How does a small protein grip a surface that combines exposed backbone, greasy side chains and scattered charges? Backbone groups need hydrogen-bond partners to replace water, while hydrophobic groups need a cover of matching shape. This is the problem posed by a tail fiber protein from Roseomonas genomospecies 6, or possibly one domain of it.

Target sequence: MHELMGMVKLFALEFAPSGWLPCDGRKLDVKTYEALFQVLGTTYGGDGKDNFALPDLRSKQPGPSARYCIFADTGGSTEWAAR

Starting binder: SEKERDKLIDEIVELAKENAEKIIKERPEYAQAAKDSLEMTKKLAEKLKKNKIPKKLVKQIYDVYKEAFEEGDYGVFFMLALN

Backbone model:
Amino acid sequence: MHELMGMVKLFALEFAPSGWLPCDGRKLDVKTYEALFQVLGTTYGGDGKDNFALPDLRSKQPGPSARYCIFADTGGSTEWAAR
Amino acid sequence: SEKERDKLIDEIVELAKENAEKIIKERPEYAQAAKDSLEMTKKLAEKLKKNKIPKKLVKQIYDVYKEAFEEGDYGVFFMLALN
């Protein structure tokens, strides 16, 4: 699987796999998630200085055992994200 | 060229449409998730064209969609900070 920053997948799991975060609208620290911030900005909220928000896709999950997660691995490829 | 980029963007939508049709037929428990993912992919396509996203980046997104659908993933799409 070739993962890119900002990719969202539906997982039939009770937890987000390593490197992924649930799309639950949470605020993330810009300094910690710089690459994801370059992709999302403040589209889903946050002040764009200290924090930004993930999309909240919980209303779209097909059941209690499936959830959308966004790829946020800070150790991922930086070449495409550096655009 | 912009024509080549836009054609590739259209191909992403066609891949997503074909995958959604397959899922709706073969895995009805995921039919709504497939429809939702297709709709989000169409919105992504509009944003990629509007914001003149470079062909190289569009190709990376295309490759992610193609690989994910070959593996049978049901809810793959990107969230981008685009106007």

The binder has 83 residues, with helices and a short strand that pairs with the target around its V8. However plausible they look, all structures and binding effects here are computed, not measured.

## Trial 1: N51K, G75A, A81K

How do N51K, G75A and A81K change binding? They boost it, by prediction, and become the running best. Binder K81 keeps the backbone hydrogen bond to target V39 and the contact with L40, and now also lies against V39 and G41. A75 preserves the backbone bond to target L10, while position 51 makes no lasting contact. Lysine's long hydrocarbon stem may help, but its share is not isolated.

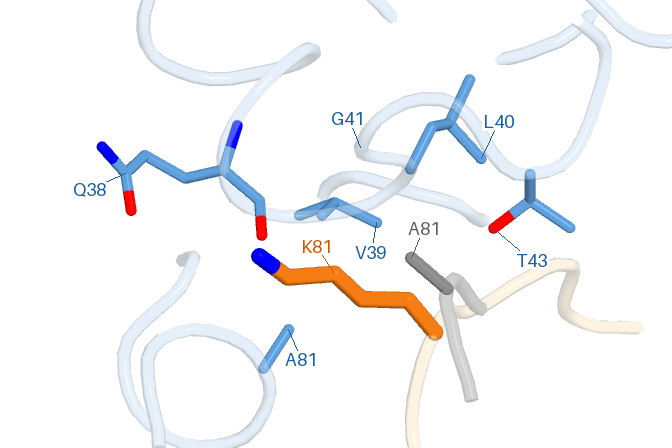
A81K beside target V39, L40 and G41, with the old side chain gray, the new one orange and target residues blue. In every panel, a dashed line is a polar contact in that particular model; the discussion ignores those that don't recur across predictions.

## Trial 2: Y74P

Is Y74P bad news for binding? No, the prediction is about neutral, and the running best stays. Proline touches target L10 as tyrosine does, and binder I53 gains contact with target R83. The aromatic ring seems dispensable here.

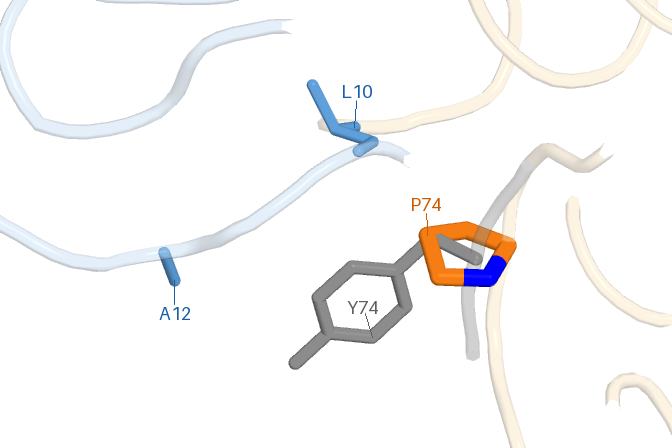
Y74P near target L10 and A12.

## Trial 3: Y30E, V64W, E71S

With Y30E, V64W and E71S, does binding drop? Yes, predicted binding falls sharply, and no reliable complex emerges. In the running best, Y30 rests against target L10 and P62, V64 meets L4 and M7, and E71 grazes K9. Charge at the first patch or bulk at the second could be responsible.

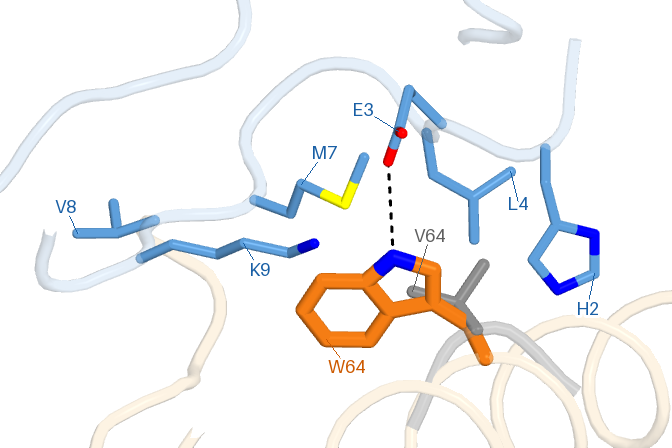
V64W near target L4 and M7.

## Trial 4: I61V

What does I61V do to binding? It raises predicted binding and is kept. Isoleucine only brushes target L4, whereas valine contacts target W80, as binder L44 now does too. Removing one carbon may let the helices settle around that tryptophan.

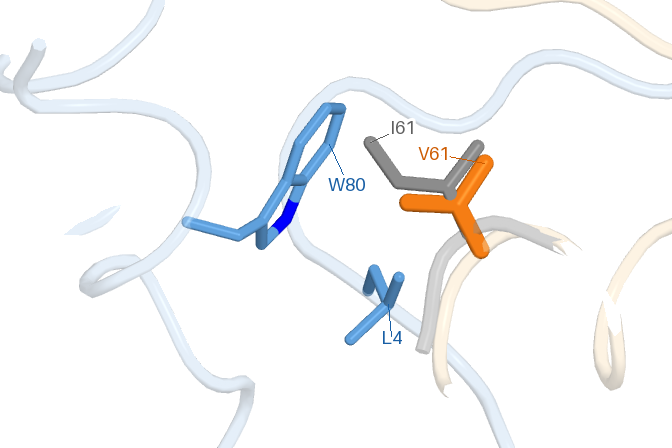
I61V with target L4 and W80.

## Trial 5: S1G, M79L, L80F

Are S1G, M79L and L80F bad news? No, modelled binding rises, and all three carry forward. Binder L79 retains methionine's backbone bond to target G6 and its contacts with V8, Y44 and P55, although positions 77 and 79 both lose target L57. F80 meets target W80, as leucine does, but offers an aromatic face. Position 1 stays off the interface.

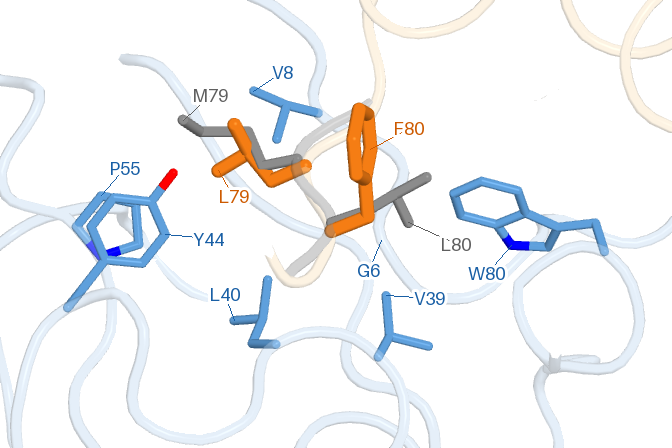
M79L and L80F among target V8, Y44, P55 and W80.

## Trial 6: F80L

Does binding drop with F80L alone? Yes, the prediction weakens, so F80 stays. Both side chains reach target W80, and the likely difference is fit, with a flat ring suiting tryptophan better. This reversal supports a role for F80 in the previous gain.

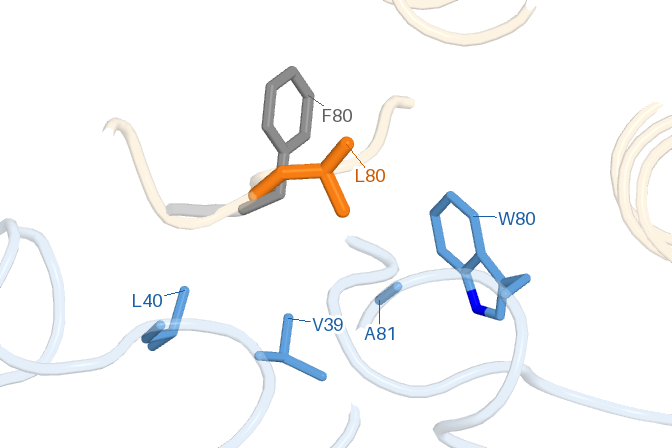
F80L beside target W80 and V39.

## Trial 7: L48A

How does L48A affect binding? It severely erodes predicted binding, leaving no dependable binding arrangement. Binder L48 only skims target W80, too little to explain the loss. It may instead support the binder's fold.

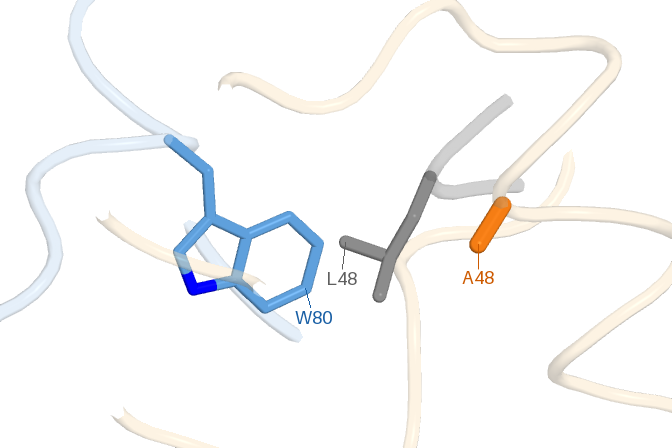
L48A near target W80.

## Trial 8: Y30L, Q60E, V61M

Do Y30L, Q60E and V61M spell trouble? Yes, computed binding suffers greatly. Binder L30 keeps target P62 but loses L10, M61 trades W80 for L4, and position 60 remains peripheral. Binder K51 and I53 lose target R83, though A75 gains side-chain contact with L10. Less cover for W80 is one possible cause.

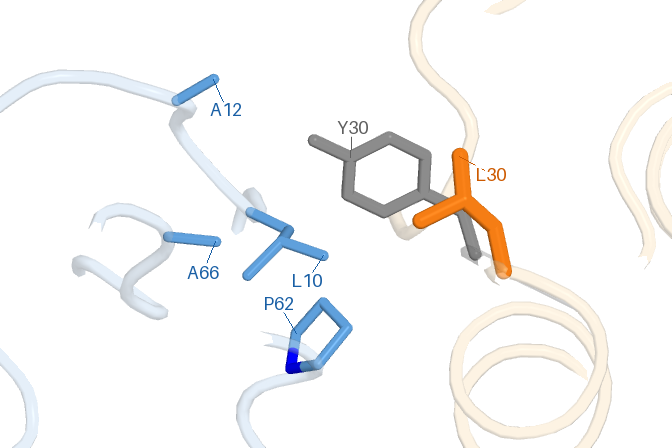
Y30L near target L10 and P62.

## Trial 9: R27N

Does R27N lower binding? No, predicted binding climbs, and N27 joins the running best. Neither residue holds a lasting contact with the target, so contacts do not explain the gain. An effect on the binder's own loop is possible.

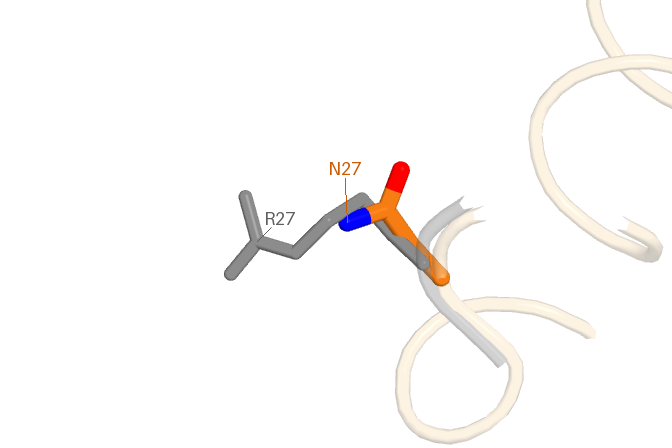
R27N, with no target residue close enough to draw.

## Trial 10: L48I, K52H, F78I

What follows from L48I, K52H and F78I? Predicted binding falls steeply. Binder I78 keeps target M7 and W80 but loses the L4 and G6 contacts of the broader phenylalanine. I48 loses its light touch on W80, and position 52 remains uninvolved. Gains elsewhere, including a hydrogen bond from binder K81 to the backbone of target Q38, do not compensate.

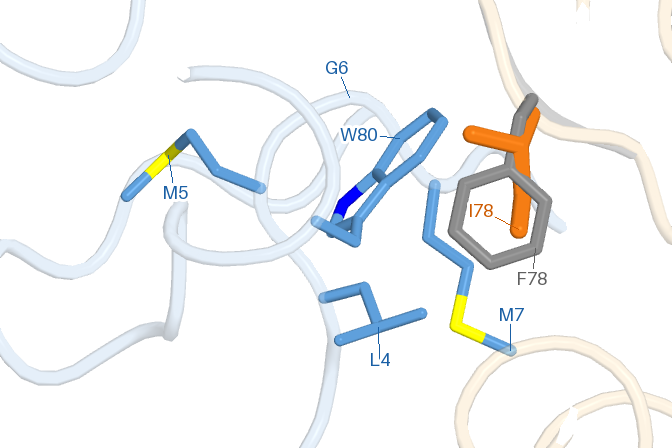
F78I among target L4, G6, M7 and W80.

## Trial 11: F80L

Is F80L bad news with N27 in place? Yes, modelled binding declines. This time leucine loses target W80 and merely brushes V39, strengthening the case for an aromatic side chain here.

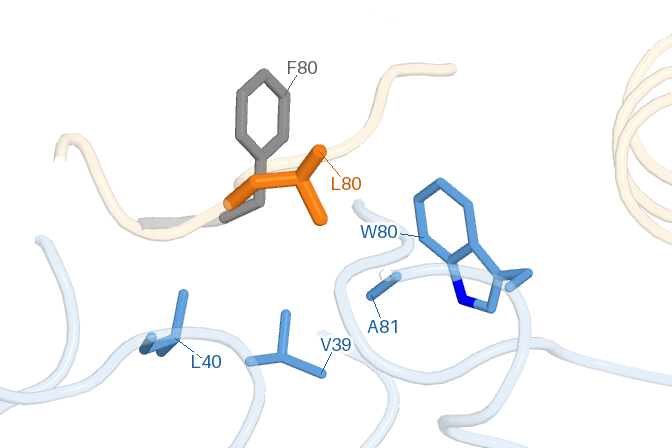
F80L with target V39 and W80.

## Trial 12: E29L, L44S, I53V

Does binding drop with E29L, L44S and I53V? Yes, the predicted drop is large. Binder S44 and V53 both lose target W80, while position 29 still only grazes P62. Binder F78 also loses target L4 and G6, although Y65 gains M7 and A75 gains L10. Small, polar serine is plausibly a poor substitute for leucine against tryptophan.

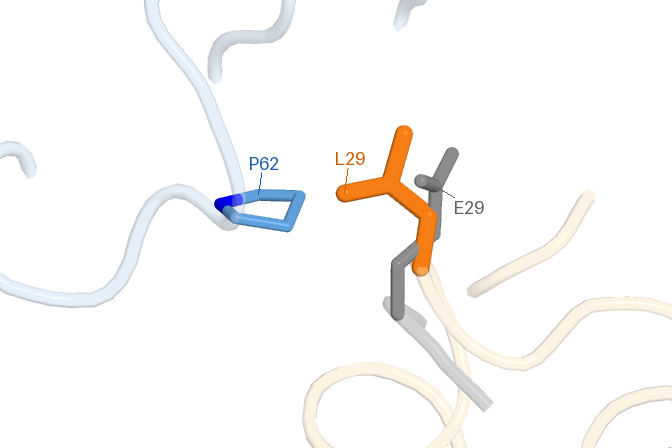
E29L near target P62.

## Trial 13: L44Q, E67S, D73E

How do L44Q, E67S and D73E alter binding? They weaken it greatly in the prediction. Binder Q44 loses target W80, and S67 loses M1. E73 still touches target K9 but lacks aspartate's salt bridge, so keeping the charge does not guarantee the pairing. Any of these losses could matter.

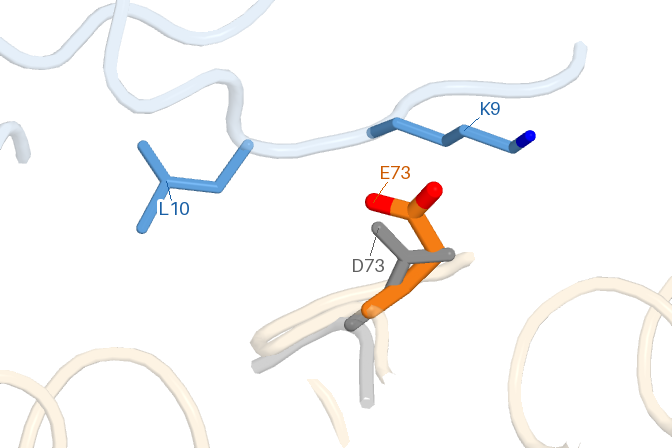
D73E beside target K9 and L10.

## Trial 14: L48A, F77W, F80I

Are L48A, F77W and F80I unwelcome? Yes, predicted binding collapses, with no trustworthy placement of the binder. In the running best, F77 bonds to the backbone of target V8 and nestles against V8 and Y68, while F80 meets W80. L48A is highly damaging alone, so the other two cannot be judged.

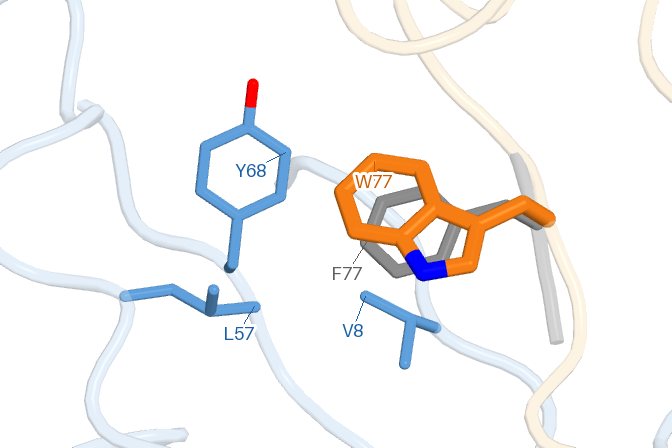
F77W near target V8, L57 and Y68.

## Trial 15: Q60K, A75G, F80L

Does binding fall with Q60K, A75G and F80L? Yes, computed binding falls a long way, even though binder K60 forms a salt bridge with target E79 and K81 gains side-chain contact with V39. G75 keeps the backbone bond to target L10, and L80 still meets W80. F80L is unfavorable alone, and glycine's flexibility may add to the cost.

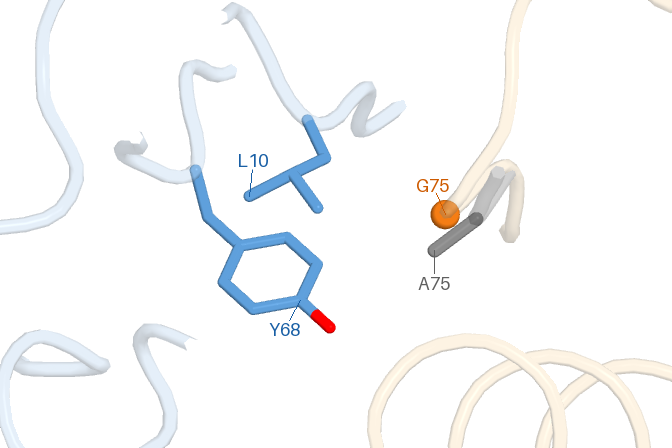
A75G near target L10 and Y68.

## Trial 16: S37A, K56S, L82D

What do S37A, K56S and L82D do to binding? They improve the prediction and are kept. Binder positions 37 and 56 make no lasting target contact before or after. D82 newly grazes target T43, and binder K81 gains side-chain contact with V39. These modest changes leave the gain largely unexplained.

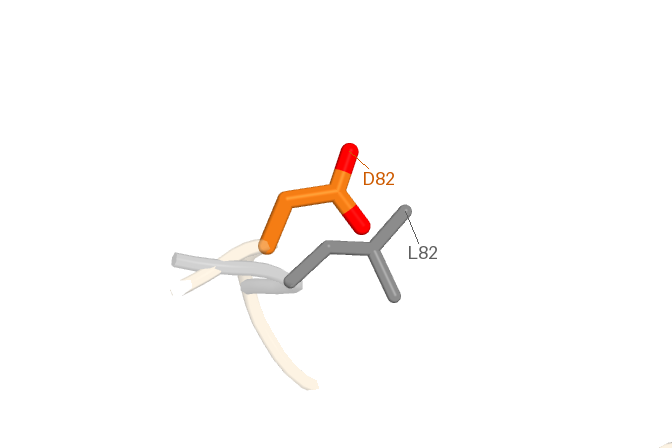
L82D, with no target residue close enough to draw.

## What does this target want?

The best design comes from trial 16 and carries S1G, R27N, S37A, N51K, K56S, I61V, G75A, M79L, L80F, A81K and L82D. Its interface is confidently modelled, and its predicted binding far exceeds that of the start.

Final binder: GEKERDKLIDEIVELAKENAEKIIKENPEYAQAAKDALEMTKKLAEKLKKKKIPKSLVKQVYDVYKEAFEEGDYAVFFLFKDN

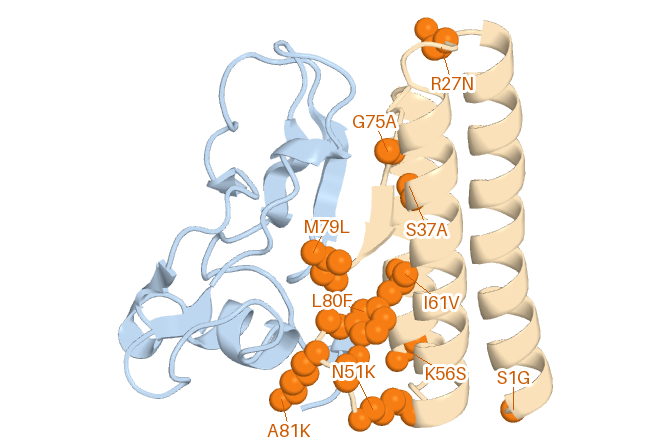
The final complex, with the target pale blue, the binder pale orange and side chains that differ from the start as orange spheres.

The predictions favor a binder that pairs backbone with backbone, here through A75, F77, L79 and K81 bonding to target L10, V8, G6 and V39. Hydrophobic side chains flank these bonds: binder F77 against target V8 and Y68, F78 across L4, G6, M7 and W80, and L79 against V8, Y44 and P55.

Around target W80, the clearest preferences are aromatic F80 and compact V61, accompanied by binder L44 and supported by L48. At the edges, the favored design keeps Y30 over target L10 and P62, V64 against L4 and M7, E67 against M1, and the short acid D73 paired with K9.

The predictions argue directly against alanine at binder position 48 and leucine at 80. Less certainly, because these substitutions come in groups, they discourage polar residues at 44, bulk at 61 or 64, a longer acid at 73, and removing the rings at 30 or 78.